The target was flavodoxin from Vibrio, and the binder was a nanobody, numbered sequentially along its chain.

Target sequence: MSTPEIARLKNNWLFDHVNVKFPTKESLQGKVLYQARMDTATYEHYLEVGEQPNGFSLDDIYLVDFHRLTVMFALLQGQQWGSEEEKSAILEFFTQIIFSPPCDLFVGFKDGQPFSTAIVTKHHSTALVSDVFCVGKATDKHFVSAVLEKAKVSASDYDEILIEVVE

Starting nanobody: QVQLQESGGGLVQPGGSLRLSCAASGFTFSILLERWYRQAPGEEREFVAFIFTEGGTTNYADSVKGRFTISRDNGKNTLYLQMNSLKPEDTAVYFCVAKDEGLRDSWGQGTQVTVSS

Predicted structure:
């Protein structure tokens, strides 16, 4: 169960935003927390979902292309850690992101509120959906399918589509 | 301290129109006035519409799509909701909501909209 090349690429892309001359202490703390979480990650091949329940509209999924959406993404991600100190460190870590290839961030909305997150990474003929989070017990498989459609990733265009899974 | 003032509610017949306004005052920096919600008696608050300040992208609850239009005056920190083809089911108190950078909500007092023949 080795970490795929595309997953290492995504992780390094994230880390490069805090591997700078004058990082904040909180962003470095967030990097440590994020890496520890990624050490437990596993990877599955994406298989198209046979059932299509009406749970996620493409109109409710937004490419993160301005800073306030990055903050929403980071706050949602922070819910995966328990203490306020950890949440603050994760917030600082993700808000260092500068929008650039090969990774795109997405925030899903439900009832006008930020609800879900994912990162889509594209590298050669491989795609990765990672950093998937939905508030509560929402169905992650249907959100992943919707995000891939929003990101214009289809099995006909990619040799391999992977999903990063963290407990 | 931020204060939000909704206005423009009232009594209107089915098929009629109303335009709601929400103005923020007494605020500091980083208040984002972007959303409308509503609440009918005995019901939970229900999402109506939002608009992103950045770029003006809009989103609507299914129950109001095509009938309601959200807009913002970029220079006056004022949010609007144009409500057309009103139905009795639209009867509610309408609230504007401001969010700070931490996604915490500040709610207005609300304005009553009553759609009745």
């Amino acid at each position: 169960m080795s970490t795929p090349e595309i997953a290492r690429l995504k992780n390094n892309w994230l880390f490069d935003h805090v591997n700078v001359k004058f990082p904040t202490k909180e962003s470095l703390q967030g990097k440590v927390l994020y890496q520890a979480r990624m050490d437990t990650a596993t990877y599955e091949h994406y298989l198209e979902v046979g059932e299509q329940p009406n749970g996620f509209s493409l109109d409710d999924i937004y490419l993160v292309d301005f800073h306030r959406l990055t903050v929403m993404f980071a706050l949602l991600q922070g819910q995966q850690w328990g203490s306020e100190e950890e949440k603050s460190a994760i917030l600082e870590f993700f808000t260092q992101i500068i929008f650039s290839p090969p990774c795109d961030l997405f925030v899903g909305f439900k009832d006008g509120q930020p609800f879900s997150t994912a990162i889509v990474t594209k590298h050669h003929s491989t795609a990765l959906v990672s950093d998937v989070f939905c508030v509560g017990k929402a169905t992650d498989k249907h959100f992943v399918s919707a995000v891939l459609e929003k990101a214009k990733v289809s099995a006909s265009d990619y040799d391999e589509i992977l999903i990063e899974v963290v407990e | 301290q931020v204060q939000l003032q909704e206005s423009g509610g009232g009594l209107v017949q089915p098929g009629g129109s109303l335009r709601l306004s929400c103005a923020a005052s007494g605020f500091t920096f980083s208040i984002l006035l972007e959303r409308w919600y509503r609440q009918a008696p005995g019901e939970e608050r229900e999402f109506v519409a939002f608009i992103f300040t950045e770029g003006g992208t809009t989103n609507y609850a299914d129950s109001v799509k095509g009938r309601f239009t959200i807009s913002r005056d970029n220079g006056k920190n004022t949010l609007y909701l144009q409500m057309n083809s009103l139905k009795p089911e639209d009867t509610a108190v309408y609230f504007c909501v401001a969010k700070d950078e931490g996604l915490r909500d500040s709610w207005g007092q609300g304005t009553q909209v009553t759609v009745s023949s």

All structures and binding outcomes here are predictions from modeled interfaces, not measurements.

## Candidate 1

The first mutations were Glu54→Gln and Leu103→Ile. In the binder's CDR2, Glu54 lay against target Phe66 and formed a salt bridge with Arg68, while Leu103 in CDR3 touched target Leu75.

When the pair was modeled, the complex was greatly destabilized. No reliable binding arrangement emerged, so the starting nanobody remained the working design. Glutamine lacks glutamate's charge, which may have mattered beside an arginine, but isoleucine's different branching could also have contributed.

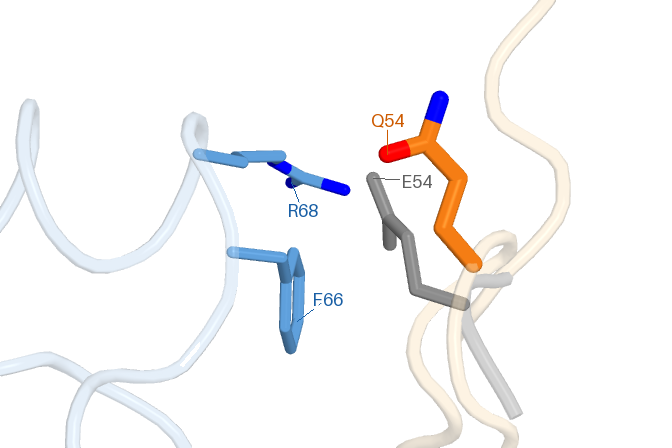
Glu54→Gln is shown near target Phe66 and Arg68, with the old side chain gray, the new one orange and target residues blue. The close-ups each come from a single predicted structure, whose polar contacts are dashed; only those that persist from model to model count as bonds in the text.

## Candidate 2

Phe52→Leu was combined with Glu54→Val. The Phe52 ring in CDR2 nestled among target Tyr62, Phe66, Leu69 and Phe109, beside Glu54's bridge to Arg68.

In the model, this variant seemed a far weaker binder, and it was dropped. Its placement was too uncertain to read contacts from. Leucine probably filled the aromatic patch less well, and valine could not pair with arginine.

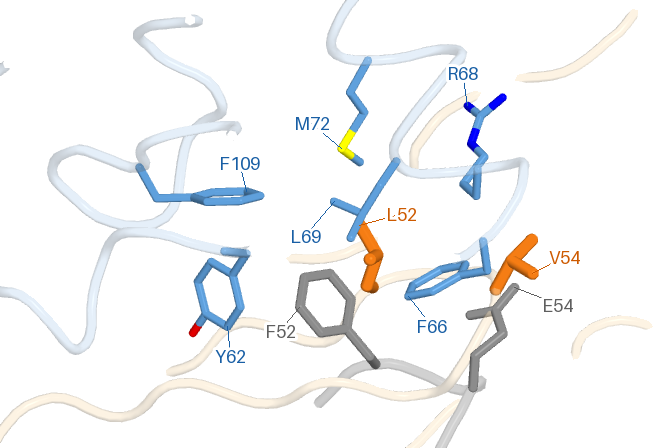
Phe52→Leu and Glu54→Val are shown with target Tyr62, Phe66, Arg68, Leu69, Met72 and Phe109.

## Candidate 3

Next came Phe29→Tyr in CDR1 and Lys99→Arg in CDR3. Phe29 had no consistent contact with the target, whereas Lys99 hydrogen-bonded to target Gln113.

These mutations were predicted to tighten binding, and the candidate became the working design. Yet Tyr29 made no lasting contact, and Arg99 only grazed Gln113. Binder Arg35 also lost its hydrogen bond to the target's Gly112 backbone, and Leu103 eased away from Leu75. The contacts did not explain the gain.

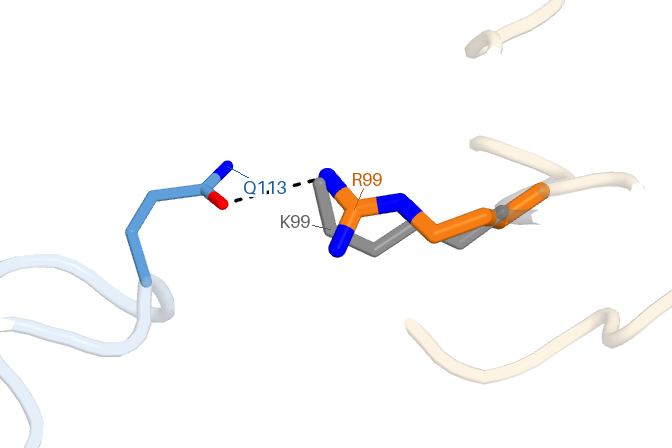
Lys99→Arg is shown beside target Gln113.

## Candidate 4

This candidate carried Phe50→Leu and Thr53→Asp, both in CDR2. Phe50 rested on target Tyr62, Phe109 and Gly112, while Thr53 just brushed Arg68.

Under these mutations, predicted binding was much worse, and neither was kept. Leu50 retained Phe109 and Gly112 but lost Tyr62, and Asp53 only skimmed Phe66 and Arg68. Binder Leu103 returned to Leu75, but Glu54's salt bridge disappeared. Likely causes were the missing ring and a second acid disturbing the neighboring Glu54.

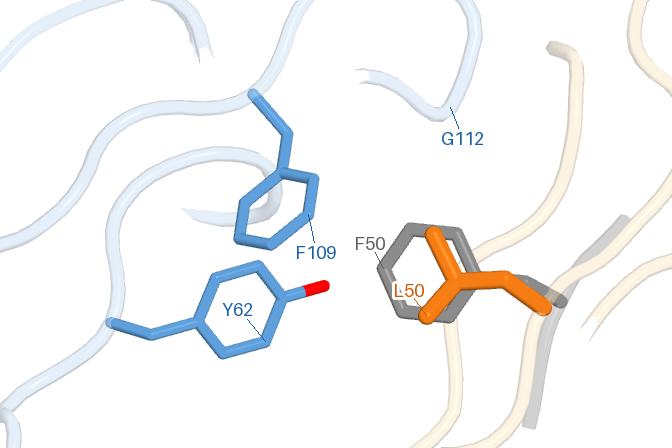
Phe50→Leu is shown with target Tyr62, Phe109 and Gly112.

## Candidate 5

Asn59→His and Leu103→His were tested together. Asn59 in CDR2 hydrogen-bonded to target Asp60, Tyr62 and the Asp59 backbone, while Leu103 lightly touched Leu75.

Modeling showed a severely destabilized complex, so the working design stood. No dependable structure was obtained. Histidine may have been too bulky for asparagine's hydrogen-bond network, or too polar beside Leu75.

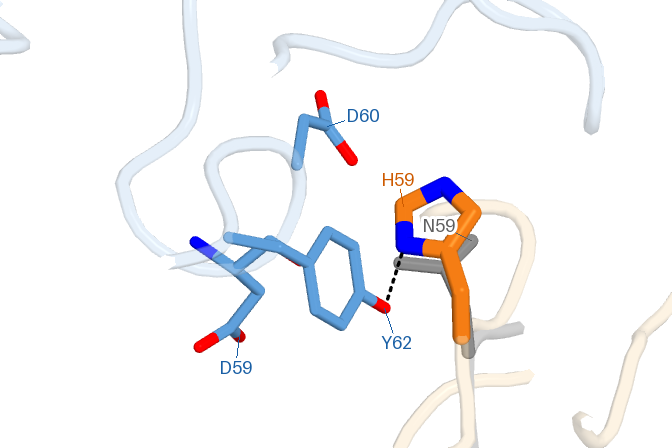
Asn59→His is shown with target Asp59, Asp60 and Tyr62.

## Candidate 6

Glu34→Gln in CDR1 was paired with Glu54→Lys. Both glutamates formed salt bridges with target Arg68, and Glu54 also lay against Phe66.

This variant appeared to be a much weaker binder in the model and was set aside. It found no convincing position on the target. Removing both acids and placing a positive charge near Arg68 plausibly turned attraction into repulsion.

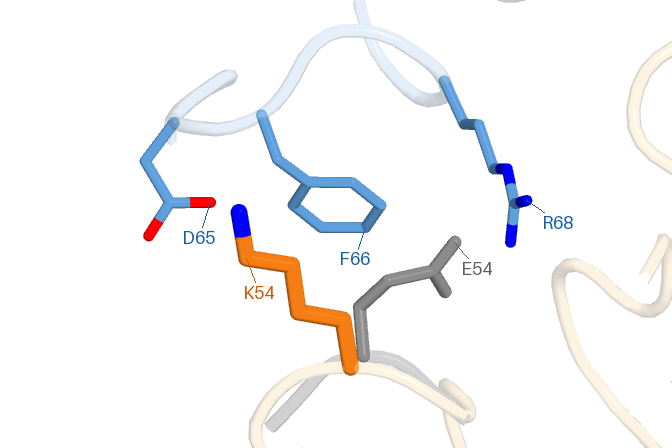
Glu54→Lys is shown with target Asp65, Phe66 and Arg68.

## Candidate 7

Here the mutations were Phe50→Val and Glu54→Tyr. Phe50 covered target Tyr62, Phe109 and Gly112, and Glu54 engaged Phe66 and Arg68.

The pair was predicted to loosen binding greatly and was discarded. The binder's placement was unresolved. Valine probably left a gap, while tyrosine offered Arg68 no countercharge. Each Glu54 replacement so far had fared badly, though always alongside another mutation.

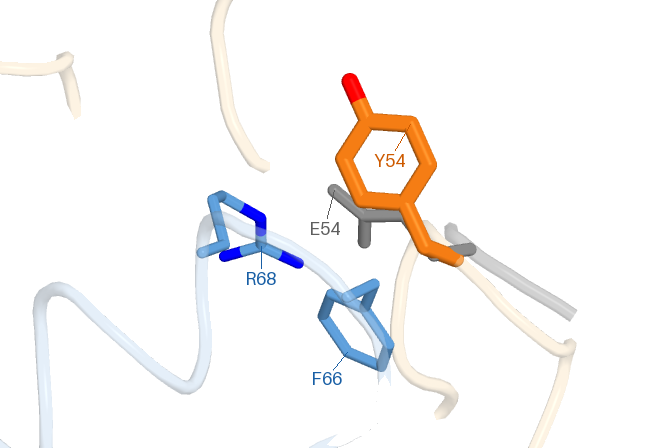
Glu54→Tyr is shown near target Phe66 and Arg68, with the variant overlaid on the earlier design's pose.

## Candidate 8

Thr57→Asp in CDR2 accompanied Arg99→Tyr. Thr57 leaned on target Tyr62, and Arg99 made only glancing contact with Gln113.

With these mutations, predicted binding was essentially unaffected, and the working design was retained. Asp57 still touched Tyr62, while Tyr99 reached target Met72 and Pro114. Binder Leu32 gained Met72, and Tyr29 and Ile31 made backbone hydrogen bonds to Arg68, but Glu34's salt bridge was lost. Gains and losses may have canceled, perhaps including a cost for bringing Asp57 near the target's Asp59 and Asp60.

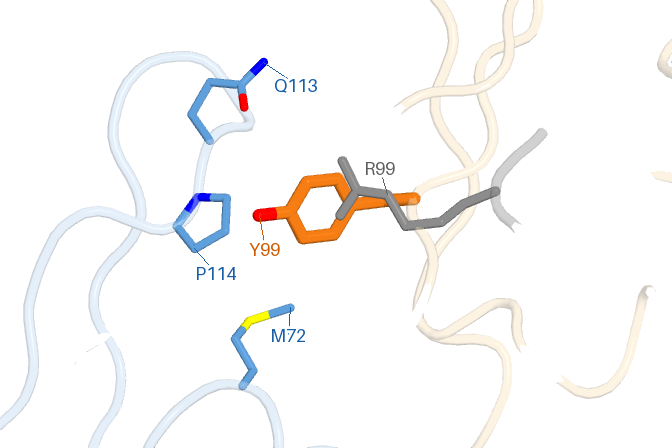
Arg99→Tyr is shown with target Met72, Gln113 and Pro114.

## Candidate 9

Thr57→Ser was joined by Leu103→Trp. The old residues contacted target Tyr62 and, faintly, Leu75, respectively.

When these were modeled, the complex was stabilized, making this the working design. Ser57 scarcely reached Tyr62, but Trp103 spread across target Met72, Leu75 and Pro114. Burying this nonpolar surface under a broad ring was a plausible explanation, although serine's share was not isolated.

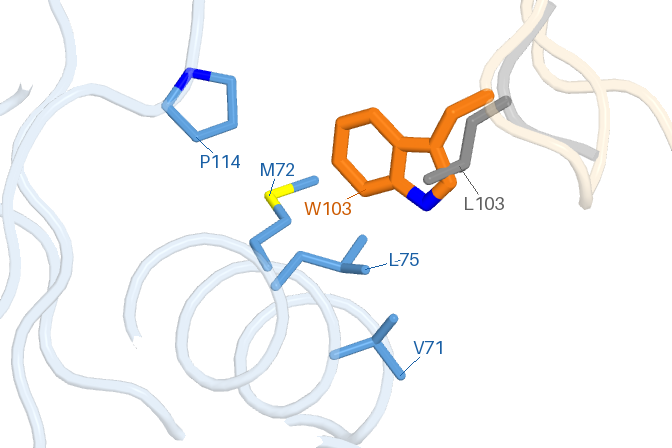
Leu103→Trp is shown with target Val71, Met72, Leu75 and Pro114.

## Candidate 10

Two CDR3 mutations followed, Arg99→Phe and Trp103→Phe. In the working design, Arg99 hydrogen-bonded to target Gln113, and Trp103 covered Met72, Leu75 and Pro114.

The modeled variant seemed a stronger binder and became the working design. Phe99 took over tryptophan's patch, while Phe103 lay along the target helix at Leu75, Leu76 and Gln79. In CDR1, Leu32 gained target Val71 and Met72, and Leu33 gained Phe109. The wider hydrophobic coverage apparently outweighed losing the Gln113 bond and Glu34's salt bridge.

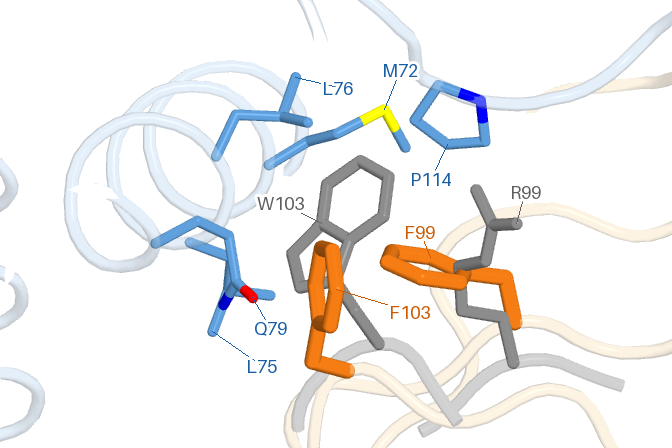
Arg99→Phe and Trp103→Phe are shown with target Met72, Leu75, Leu76, Gln79 and Pro114, the old binder overlaid on the new pose.

## Candidate 11

Phe50→Thr and Phe52→Leu altered the two CDR2 rings. Together these contacted target Tyr62, Phe66, Leu69, Phe109 and Gly112.

The mutations made for a far looser predicted binder and were not kept. No trustworthy complex emerged. As in candidates 2, 4 and 7, smaller side chains probably could not fill the aromatic patch.

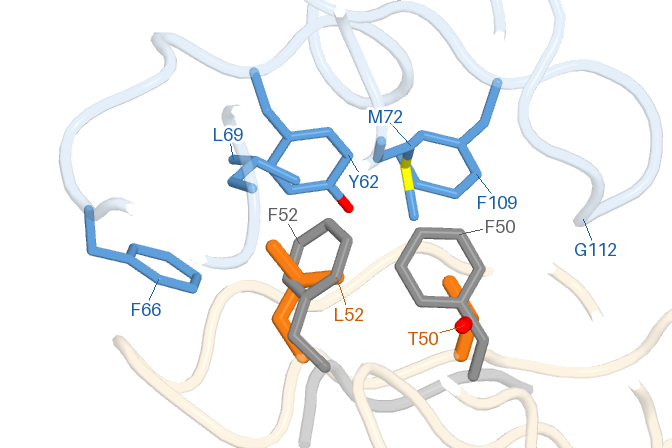
Phe50→Thr and Phe52→Leu are shown with target Tyr62, Phe66, Leu69, Met72, Phe109 and Gly112.

## Candidate 12

Phe99→Arg was combined with Glu101→Leu, also in CDR3. Phe99 sat on target Met72, Leu75 and Pro114, and Glu101 touched Val71.

Under this pair, computed binding was worse, leaving the working design unchanged. Arg99 recovered the Gln113 hydrogen bond and Glu34 its salt bridge, but Leu101 made no stable contact. Binder Leu32 and Leu33 lost the packing gained in candidate 10. This suggested that the polar contacts were worth less than the hydrophobic ones, though Leu101 may have added to the cost.

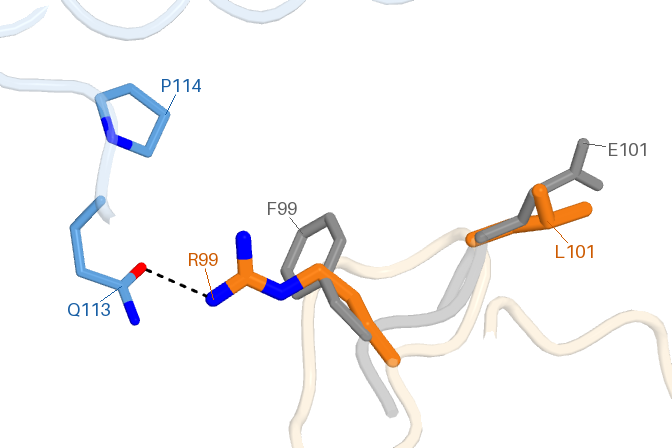
Phe99→Arg and Glu101→Leu are shown with target Gln113 and Pro114, the old binder overlaid on the new pose.

## Candidate 13

This candidate introduced Arg35→Leu in CDR1 and Phe103→Leu. Arg35 lay against target Gly112 and again hydrogen-bonded to its backbone, while Phe103 touched Leu75, Leu76 and Gln79.

The modeled complex was destabilized, and the candidate was dropped. Leu35 still touched Gly112 but could not supply the bond, and Leu103 shifted to Met72, Leu75 and Pro114. Among other rearrangements, binder Leu32 left Val71, Leu33 left Pro114, and Glu54 lost a hydrogen bond to the Arg68 backbone. The missing Gly112 bond and reduced helix coverage could each have contributed.

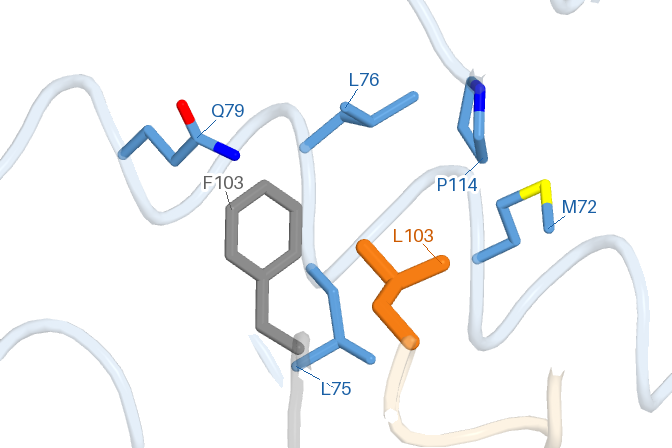
Phe103→Leu is shown with target Met72, Leu75, Leu76, Gln79 and Pro114.

## Candidate 14

Glu101→Leu was paired with Gly102→Leu. Glu101 contacted target Val71, whereas Gly102 had no regular partner.

In the model, this variant seemed a weaker binder, and it was not adopted. Leu101 kept Val71, and Leu102 found no lasting contact. Binder Thr58 gained a backbone hydrogen bond to Tyr62 and Phe103 reached Met72, but Leu32, Leu33 and Glu54 suffered the same losses as in candidate 13. The leucines may have reshaped CDR3 without burying useful surface.

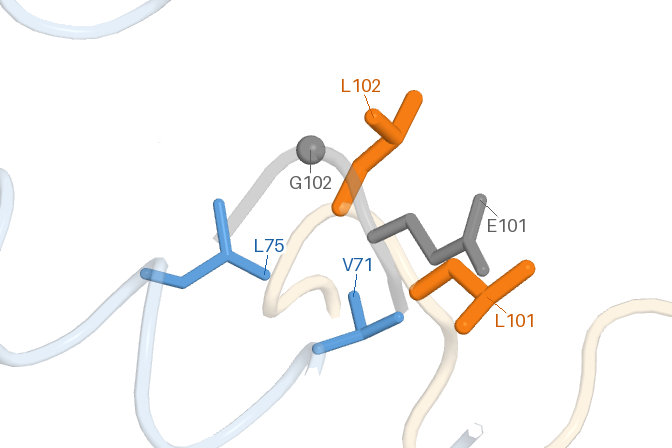
Glu101→Leu and Gly102→Leu are shown with target Val71 and Leu75.

## Candidate 15

Glu101→Leu was tested with Phe103→Leu. The old residues touched target Val71 and the Leu75, Leu76 and Gln79 stretch, respectively.

These mutations were predicted to loosen binding and were not retained. Leu101 contacted Arg68 and Val71, while Leu103 kept only Leu75. The Thr58 gain and the Leu32, Leu33 and Glu54 losses recurred. Less helix coverage, or removing an acid near Arg68, could have explained the decline.

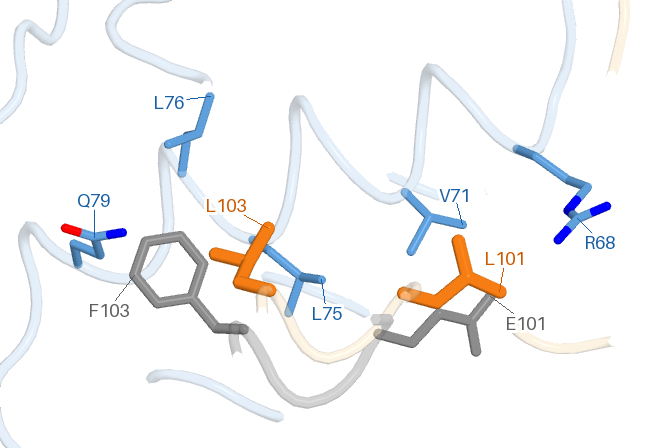
Glu101→Leu and Phe103→Leu are shown with target Arg68, Val71, Leu75, Leu76 and Gln79.

## The final design

Candidate 10 was best overall, with a confidently modeled interface and far better predicted binding than the start. It carried Phe29→Tyr, Thr57→Ser, Lys99→Phe and Leu103→Phe.

Final sequence: QVQLQESGGGLVQPGGSLRLSCAASGFTYSILLERWYRQAPGEEREFVAFIFTEGGSTNYADSVKGRFTISRDNGKNTLYLQMNSLKPEDTAVYFCVAFDEGFRDSWGQGTQVTVSS

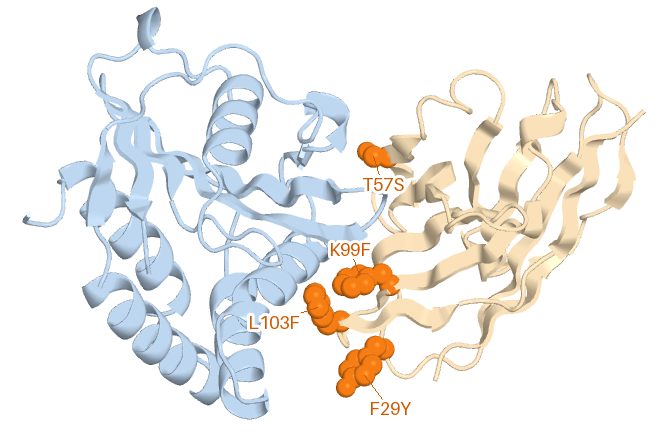
The whole final complex is shown with the target pale blue, the binder pale orange and side chains differing from the start as orange spheres.

## What the target wants

The predictions favored aromatic rings on two patches, although paired mutations left individual contributions uncertain. Binder Phe50 and Phe52 covered the target's Tyr62, Phe66, Leu69 and Phe109. Phe99 and Phe103 covered Met72, Leu75, Leu76, Gln79 and Pro114, supported by Leu32 and Leu33.

Around these, the models favored an acid at binder position 54 facing target Arg68, a compact hydrogen-bonding Asn59 by target Asp59, Asp60 and Tyr62, and Arg35 reaching the Gly112 backbone. Glu34's salt bridge and position 99's bond to Gln113 appeared expendable.

The predictions argued against shrinking the key rings, removing or reversing the charge at position 54, and placing leucine at 101 or 102. Added hydrophobic bulk seemed to pay off where it extended coverage of the target's nonpolar surface.